# Fitting a nanobody to the helical surface of YerC/YecD

A histidine stood out in this binding site, set on a helix between hydrophobic neighbours and acidic side chains. It belonged to the target, the TrpR-related protein YerC/YecD from Enterococcus, and the binder facing it was a nanobody (VHH). Every structure and binding outcome described here came from computation, not from experiment.

Target sequence: MKIDKIQDGHGDEFFRSLLALETLEDCYNYFDDLMTLKELDSMIQRFEVAKLLVLNKTYSDISEATGSSTTTISRVKRILDEGNGGLLEMVHRIDEQDDRELHR

Starting nanobody: QVQLQESGGGLVQPGGSLRLSCAASGFTLRNNNNYWVRQAPEKGLEWVSTISGGDGSTYYKESVKGRFTVSRDNAKNTLYLQMNSLKPEDAAQYYCATPLDTGYGHMRTYRGQGTQVTVSS

Co-folded model of the target and the binder:
């Protein structure tokens, strides 16, 4: 693979590392090393907000369930509605698996 | 019982048009976000279009903007996708999908068996 095809390829190399994860344990170990607890909690919260927005829950319900501010909820909604579909597609893909099994 | 049934697929030439339909029963489409997704062989599901619950705002993947139009007929509880200027890369099995809350934060996305769109040169 040419280095020039992945100019600014630090991003590509990082995302390939995500594709190398095989188990939930791998994910927890990798992200626990890579991120602060605050950063990880924030990402998890945004994903949970996305799930509830996909279910058409109100901002009030989402704020109560996740502790998120309306600013955070609005940003995630704009990403879901006007983004490139990456978050939305992932929410749907995870739905086709038992969430209980994924969290163990 | 929740059911979704897609129809309207077929074989068209590049530049052609198709209108897909999705009849829903067991729940009300307008109370929920409704999606069109598609799957080509050996690929994951790809989001195509959204029509929001309630207000009916519409959103599209960039590659289909200006060519596809999603709509909903609330009286018939039916979702539509008008596809114009079809390209070979649009060939896929198309599904309508509706996520529903099954309780305690669990989501289940219901979809039908899909309808095949084939674009041949």
């Amino acid at each position: 693979m040419k280095i020039d095809k992945i100019q600014d390829g630090h991003g590509d190399e990082f995302f390939r590392s995500l594709l190398a994860l095989e188990t939930l344990e791998d994910c927890y170990n990798y992200f626990d090393d890579l991120m602060t607890l605050k950063e990880l909690d924030s990402m998890i919260q945004r994903f949970e907000v996305a799930k509830l927005l996909v279910l058409n829950k109100t901002y009030s319900d989402i704020s109560e369930a996740t502790g998120s501010s309306t600013t955070t909820i609005s940003r995630v909604k704009r990403i879901l509605d006007e983004g490139n579909g990456g978050l939305l597609e992932m929410v749907h893909r995870i739905d086709e698996q038992d969430d209980r099994e994924l969290h163990r | 019982q929740v059911q979704l049934q897609e129809s309207g697929g077929g074989l068209v030439q590049p530049g052609g048009s198709l209108r897909l339909s999705c009849a829903a029963s067991g729940f009300t489409l307008r109370n929920n976000n409704n999606y069109w997704v598609r799957q080509a062989p050996e690929k994951g599901l790809e989001w195509v279009s959204t029509i929001s619950g309630g207000d009916g705002s519409t959103y599209y993947k960039e590659s289909v903007k200006g060519r596809f139009t999603v709509s909903r007929d609330n009286a018939k509880n039916t979702l539509y996708l008008q596809m114009n200027s079809l390209k070979p890369e649009d060939a896929a099995q198309y599904y309508c999908a509706t996520p529903l809350d099954t309780g305690y934060g669990h989501m289940r996305t219901y979809r039908g068996q899909g309808t095949q769109v084939t674009v041949s040169s």

Numbering runs sequentially along each chain and follows no antibody scheme. In the starting model, the binder's Tyr35 lay against that histidine, His92, and the target's Val54 and Leu88. CDR1 and CDR3 met the target's helix end and loop from Leu53 to Lys57, while framework residues reached its Glu89 and Glu96. Each candidate was made from the running best and compared with it.

## 1. T50E

The binder's Thr50, in CDR2, only grazed the target's Leu88. With glutamate there, predicted binding was much weaker, and the starting design remained the running best. No reliable pose emerged. A longer, charged side chain was probably hard to accommodate beside a hydrophobic leucine.

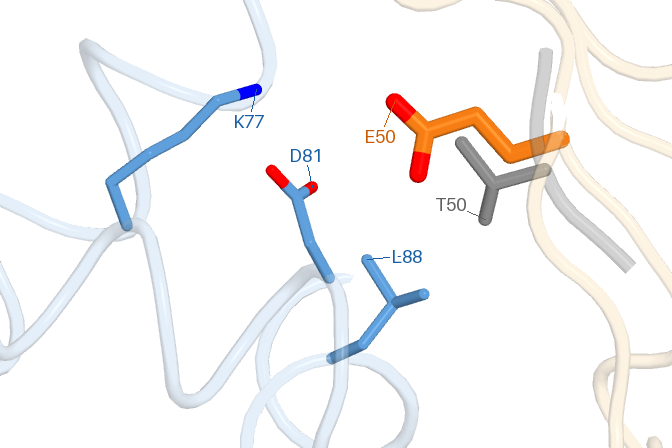
T50E near target Lys77, Asp81 and Leu88, with the old side chain in gray, the new one in orange and target residues in blue. These views use one predicted model apiece and draw its polar contacts as dashes; the description keeps to bonds found in a majority of the models.

## 2. G105Y

Gly105, in CDR3, had no lasting contact with the target. Tyrosine made predicted binding stronger, and this candidate became the running best. The new ring rested against target Leu52, Lys57 and Ala65, and the binder's Met107 gained contact with target Val54. The likely benefit was coverage of nonpolar surface that glycine, with no side chain, could not reach.

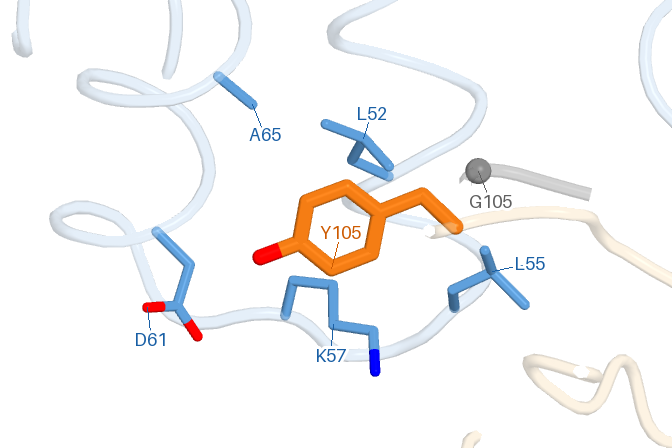
G105Y with target Leu52, Leu55, Lys57, Asp61 and Ala65.

## 3. N33Y/D101Q

Asn33, in CDR1, hydrogen-bonded to the target backbone at Leu53 and Val54 and touched Asn56. Asp101, in CDR3, lay against target Leu55 and Lys57, forming a salt bridge with the lysine. Predicted binding became far weaker, and the pair was dropped. The binder could not be placed with confidence. Losing the backbone bonds, the charge pairing or both could have been responsible.

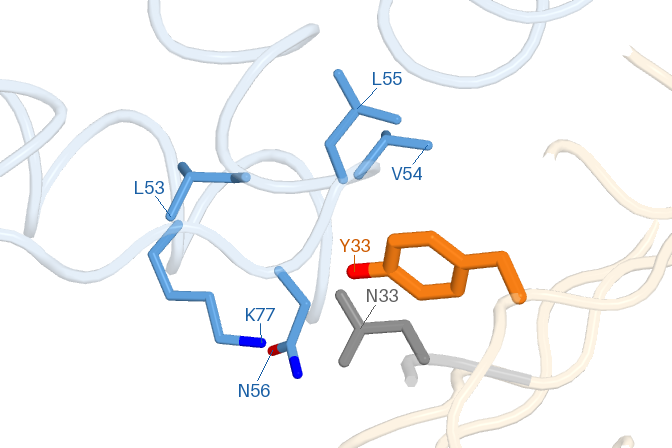
N33Y beside the target stretch from Leu53 to Asn56.

## 4. Y59N/D101Y

Tyr59, in CDR2, contacted target Asp81 and Glu82 and hydrogen-bonded to the former, while the binder's Asp101 paired with target Lys57. The result was much weaker predicted binding, so neither substitution was kept. There was no dependable pose to inspect. One substitution removed a broad ring and the other a complementary charge, and their costs could not be separated.

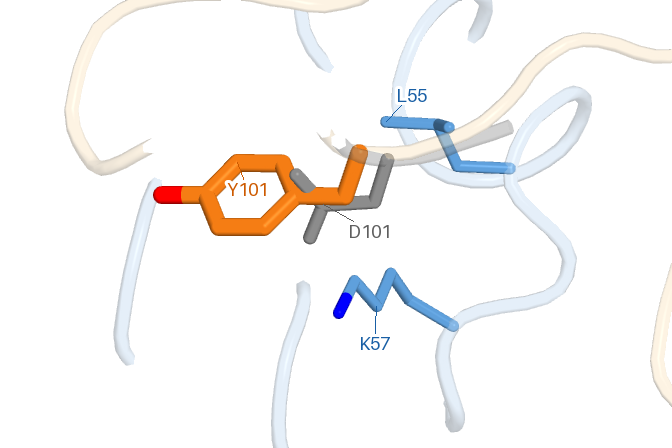
D101Y with target Leu55 and Lys57.

## 5. Y35T

Tyr35, in CDR1, spanned target Val54, Leu88 and His92. This substitution alone left predicted binding far weaker, with no convincing pose, and tyrosine stayed. Threonine retains a hydroxyl but is short and branched. It probably could not fill the space between the two target helices as the aromatic ring had.

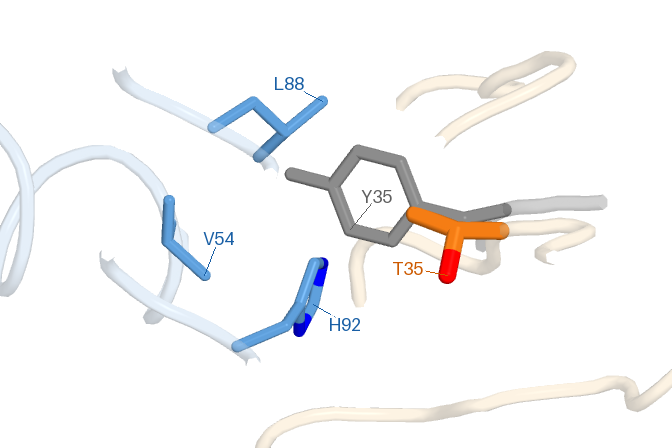
Y35T facing target Val54, Leu88 and His92.

## 6. R108S/T109I

In the running best, CDR3's Arg108 formed a salt bridge with target Asp99. Its neighbour Thr109 hydrogen-bonded to target His92 and Asp95, also reaching Asp95 through its backbone. Predicted binding was stronger, and both substitutions were carried forward.

Ile109 kept the backbone bond and nestled against target Val91, His92 and Asp95, whereas Ser108 only brushed Asp95. Elsewhere, binder Leu45 gained a backbone hydrogen bond to target Arg93, binder Glu46 came near the like-charged target Glu89, and binder Met107 left target Asp95. Hydrophobic packing plausibly outweighed the lost polar bonds, which compete with water, although neither substitution was tested alone.

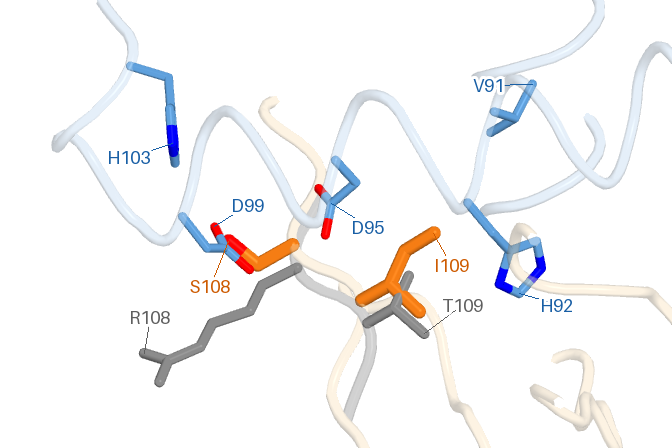
T109I and R108S with target Val91, His92, Asp95, Asp99 and His103.

## 7. P99L/S108R

Within CDR3, Pro99 sat against target Val54, and Ser108 lay at the edge of target Asp95. This candidate was set aside with much weaker predicted binding. It gave no trustworthy pose. Since arginine had been accommodated at binder position 108 earlier, suspicion fell on the loss of proline, whose ring may have shaped the base of the loop.

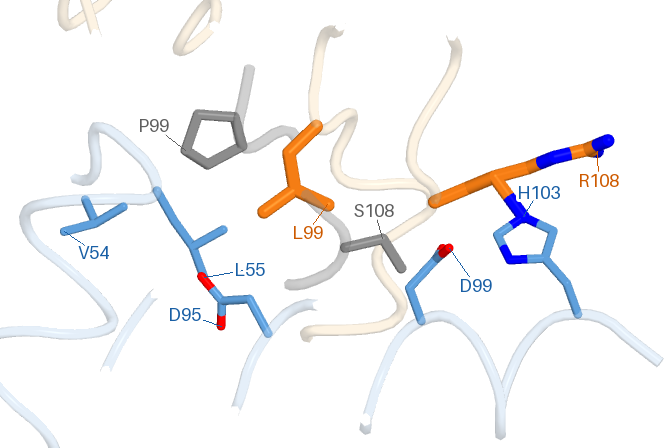
P99L and S108R near target Val54, Leu55, Asp95 and Asp99.

## 8. M107Y/I109F

The binder's Met107 touched target Lys51, Val54, Leu55 and Val91, and its Ile109 covered target Val91, His92 and Asp95. With aromatic rings at both positions, predicted binding was far weaker, and the running best stood. No bound arrangement was well supported. Rigid rings may have crowded a space suited to aliphatic chains, though either could have been at fault.

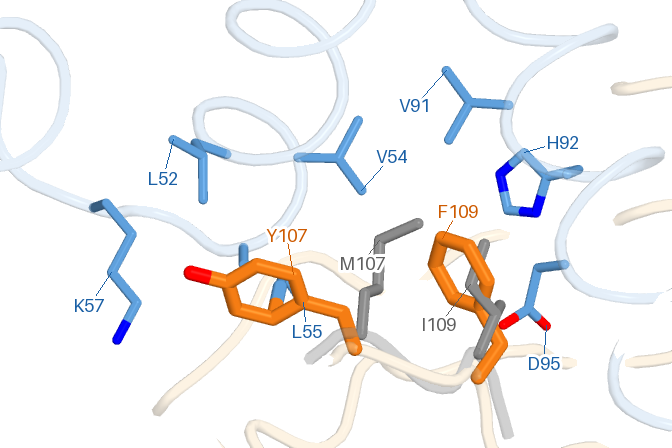
I109F and M107Y among target Val54, Leu55, Val91, His92 and Asp95.

## 9. Y59I/Y105F/I109H

Binder Tyr59 lay on target Asp81 and Glu82, binder Tyr105 on the target patch around Leu52, and binder Ile109 on target Val91, His92 and Asp95. Much weaker predicted binding ruled out the combination.

Phe105 preserved the tyrosine's contacts, but Ile59 lost target Glu82, and His109 lost target Val91 and the backbone bond to Asp95. Binder Met107 regained contact with that aspartate. The losses at 59 and 109 seemed likelier causes than the missing hydroxyl at 105.

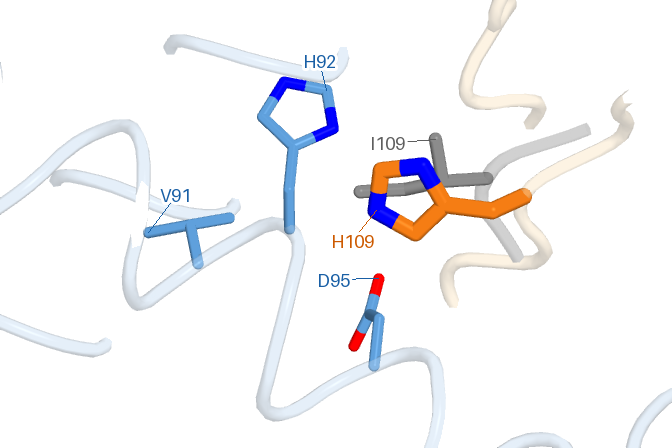
I109H with target Val91, His92 and Asp95.

## 10. N33T/S108R

The binder's Asn33 bonded to the backbone of target Leu53 and Val54, while its Ser108 scarcely met target Asp95. Predicted binding proved far weaker, and both substitutions were discarded. The pose was too uncertain to interpret. Threonine is polar, but it may have lacked the reach and geometry of the asparagine amide, and a cost from the arginine could not be excluded.

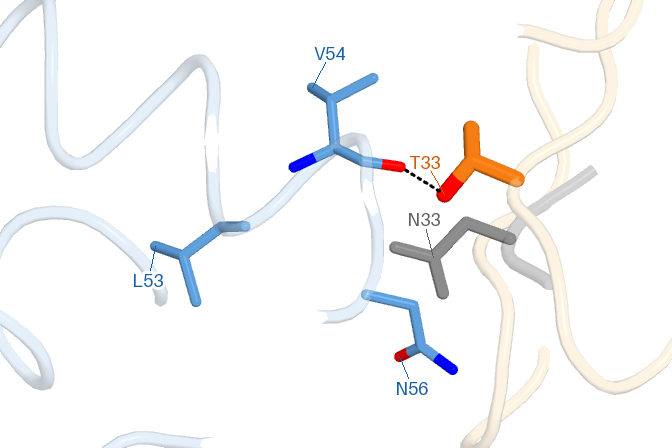
N33T beside target Leu53, Val54 and Asn56.

## 11. N31T/D101N/I109L

Asn31, in CDR1, used its backbone to bond to target Asn56. Binder Asp101 paired with target Lys57, and binder Ile109 lay along the target's His92 helix. Together the substitutions gave much weaker predicted binding and were not retained.

Thr31 and Leu109 kept their backbone bonds, and the leucine exchanged target Val91 for Val54 and Leu55. Asn101, however, made no stable contact, and binder Asn33 lost its hold on the target. New contacts from binder Tyr35, Pro99 and Met107 apparently did not make up for these polar anchors. Even conservative substitutions could rearrange the modelled interface.

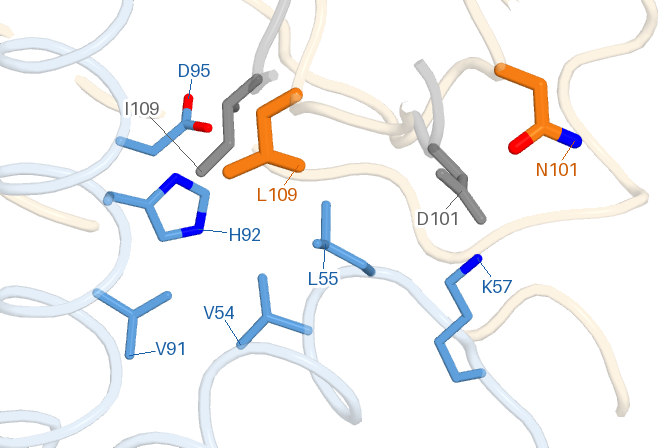
I109L and D101N with target Val54, Leu55, Lys57, Val91, His92 and Asp95.

## 12. N31D/G53A/S108A

Binder Asn31 made its backbone bond to target Asn56, which Gly53 of CDR2 only skimmed. Binder Ser108 had similarly faint contact with target Asp95. Stronger predicted binding made this candidate the running best.

Asp31 kept the bond, both alanines remained marginal, and binder Asn33 no longer leaned on target Asn56. These contacts did not explain the gain, and no single substitution could be credited.

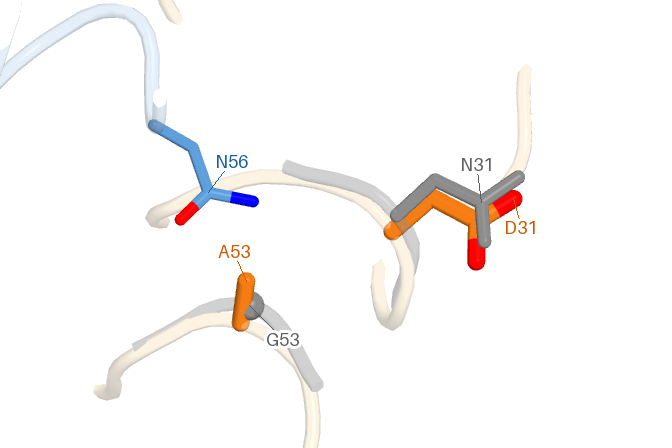
N31D and G53A near target Asn56.

## 13. P99L/A108Y/I109Y

In CDR3, Pro99 touched target Val54, Ala108 grazed target Asp95, and Ile109 fitted against target Val91, His92 and Asp95. Predicted binding came out far weaker, leaving the running best in place. No credible pose was found. Enlarging all three side chains may have crowded the interface or reshaped the loop.

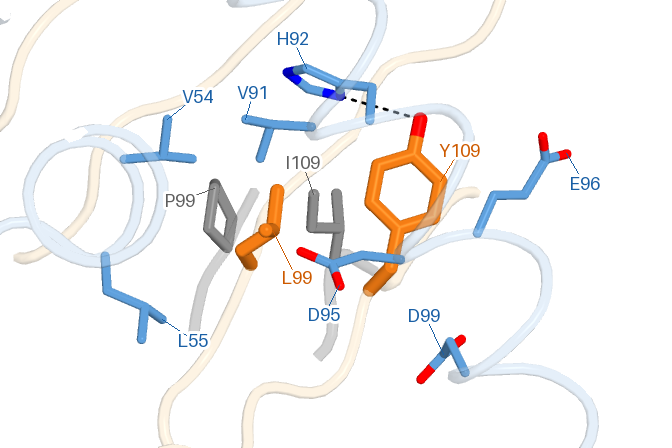
I109Y and P99L near target Val54, Leu55, Val91, His92 and Asp95.

## 14. P99G/L100I/I109H

Binder Pro99 rested on target Val54, its neighbour Leu100 lightly touched target Leu55, and binder Ile109 met the target's His92 helix. The candidate had much weaker predicted binding and was dropped. Its placement was unreliable. Glycine could have loosened CDR3, and histidine could have matched target Val91 poorly, as candidate 9 had suggested.

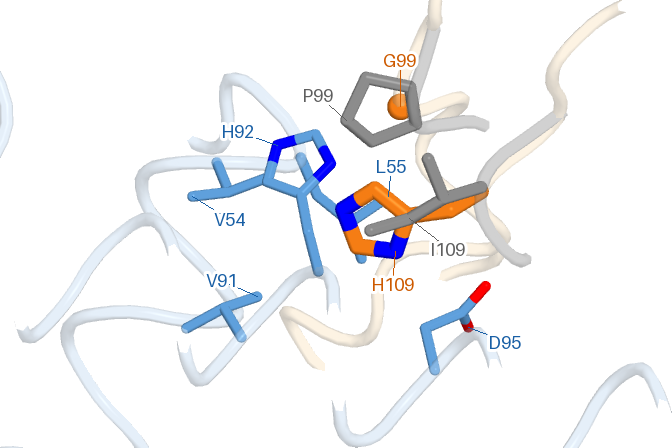
I109H and P99G laid onto the earlier design's pose, with target Val54, Leu55, Val91, His92 and Asp95.

## 15. A53H/I109T

The binder's Ala53 hardly reached target Asn56, whereas its Ile109 contacted target Val91, His92 and Asp95. The pair made predicted binding far weaker and was not carried forward.

His53 touched and hydrogen-bonded to target Asn56. Thr109 bonded to target Asp95, which binder Met107 also met, but the packing against target Val91 and His92 was gone. Added hydrogen bonds seemed a poor exchange for that packing, consistent with candidate 6, although His53 may have carried its own cost.

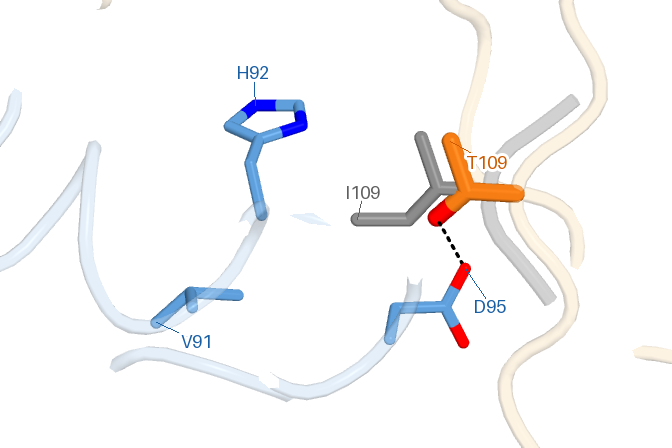
I109T facing target Val91, His92 and Asp95.

## 16. P99A/A108R/I109Y

Binder Pro99 contacted target Val54, and binder Ala108 and Ile109 lay by target Asp95, the isoleucine also covering Val91 and His92. Predicted binding was much weaker, so the running best held.

Ala99 only brushed target Val54 and Leu55, and Arg108 scarcely reached target Asp99. Tyr109 lay on target His92 and Glu96, without the Val91 contact or the backbone bond to Asp95. Framework contacts shifted too, with Leu45 leaving target His92. The large ring may have unseated this part of the binder, with the loss of proline possibly contributing.

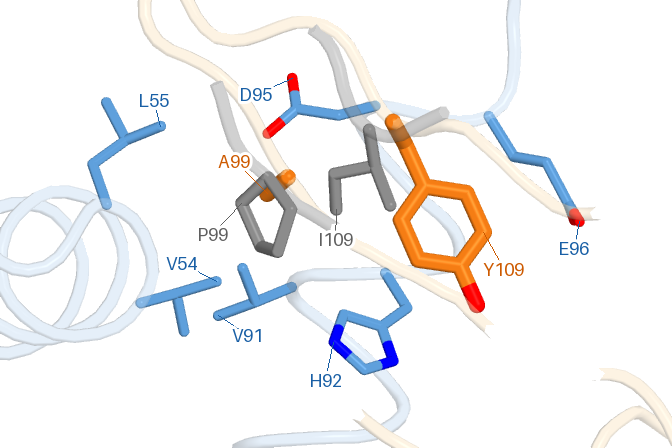
I109Y and P99A with target Val54, Leu55, Val91, His92, Asp95 and Glu96.

## 17. N33Y/P99A/A108R

Binder Asn33 bonded to the backbone of target Leu53 and Val54, binder Pro99 touched that same valine, and binder Ala108 bordered target Asp95. Far weaker predicted binding followed, and nothing was kept.

Ala99 still met target Val54, and Arg108 formed a salt bridge with target Asp99. Tyr33 made only glancing contacts, so the loss of the asparagine's hydrogen bonds was the most plausible cause, though it was not isolated.

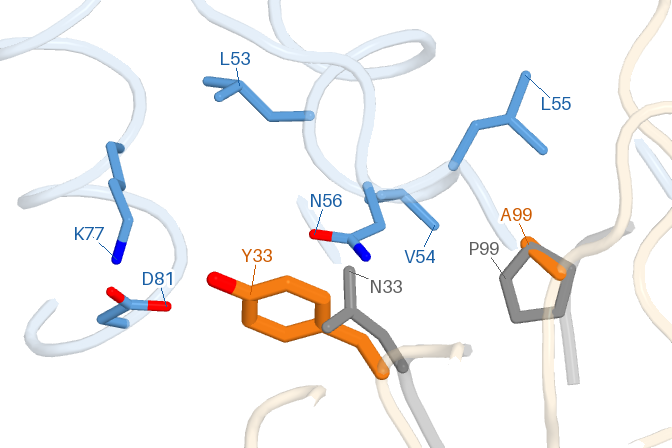
N33Y and P99A near target Leu53 to Asn56, Lys77 and Asp81.

## 18. D31L

Asp31, in CDR1, bonded through its backbone to target Asn56. Predicted binding was essentially unchanged with leucine, and the running best kept aspartate. Leu31 made the same bond, while binder Pro99 gained target Leu55 and binder Met107 lost target Val91. The position was probably tolerant because its contact did not depend on the side chain.

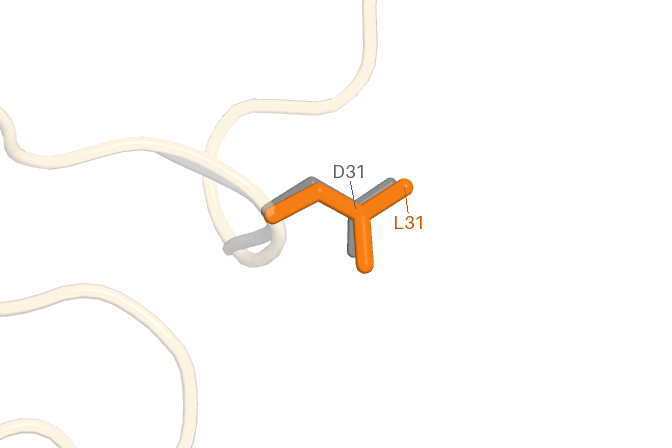
D31L, with no target residue close enough to be drawn.

## 19. Y35R/M107E

Binder Tyr35 lay across target Val54, Leu88 and His92, and binder Met107 against target Lys51, Leu55 and Val91. With both replaced, predicted binding was much weaker, and the candidate was rejected. No reliable complex emerged. Burying charges against this largely nonpolar surface would probably have stripped them of water with little in return.

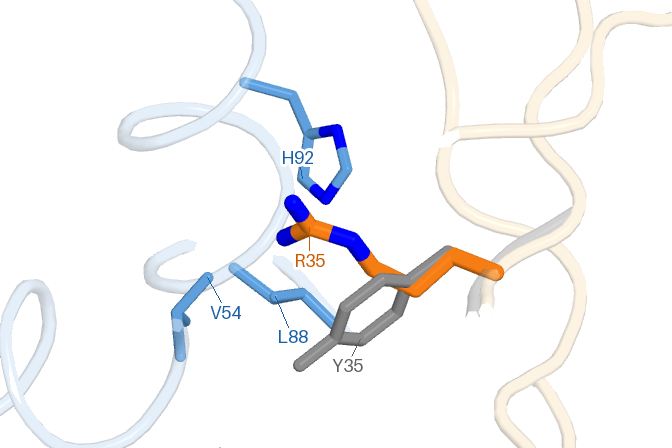
Y35R laid onto the earlier design's pose, with target Val54, Leu88 and His92.

## The overall best and what the target favored

Candidate 12 was the overall best, differing from the start by N31D/G53A/G105Y/R108A/T109I. Its predicted binding was much stronger than the starting design's, and its interface was modelled with confidence.

Final nanobody: QVQLQESGGGLVQPGGSLRLSCAASGFTLRDNNNYWVRQAPEKGLEWVSTISAGDGSTYYKESVKGRFTVSRDNAKNTLYLQMNSLKPEDAAQYYCATPLDTGYYHMAIYRGQGTQVTVSS

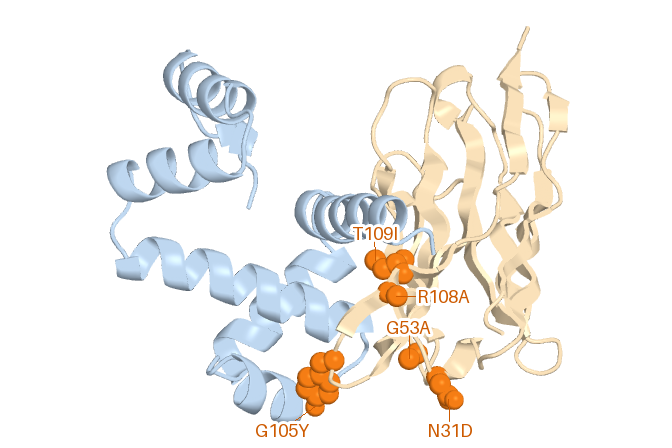
The whole final complex, with the target in pale blue, the binder in pale orange and side chains that differ from the start as orange spheres.

The predictions favored a closely fitted hydrophobic centre. The clearest evidence, from single substitutions, supported the binder's Tyr35 over target Val54, Leu88 and His92, and its Tyr105 over target Leu52, Lys57 and Ala65. Combined substitutions pointed to isoleucine at binder position 109, against target Val91 and His92, along with a flexible methionine at 107 and proline at 99.

Around that centre, the favored designs kept well-placed polar groups: the binder's Asn33 amide on the backbone of target Leu53 and Val54, and its Asp101 carboxylate beside target Lys57. Binder Tyr59 covered target Asp81 and Glu82. The framework added packing from Trp47 and salt bridges from Lys61 and Arg111 to target Glu89 and Glu96, although these were never varied. Binder position 31 was tolerant, and small residues sufficed at 53 and 108.

The predictions argued against charges at binder positions 35, 50 and 107, aromatic rings at 107 and 109, and replacement of Asn33, Pro99 or Asp101, though most of these warnings rested on combined substitutions. They favored covering the target's nonpolar surface while leaving the backbone hydrogen bonds and the salt bridge to its Lys57 intact.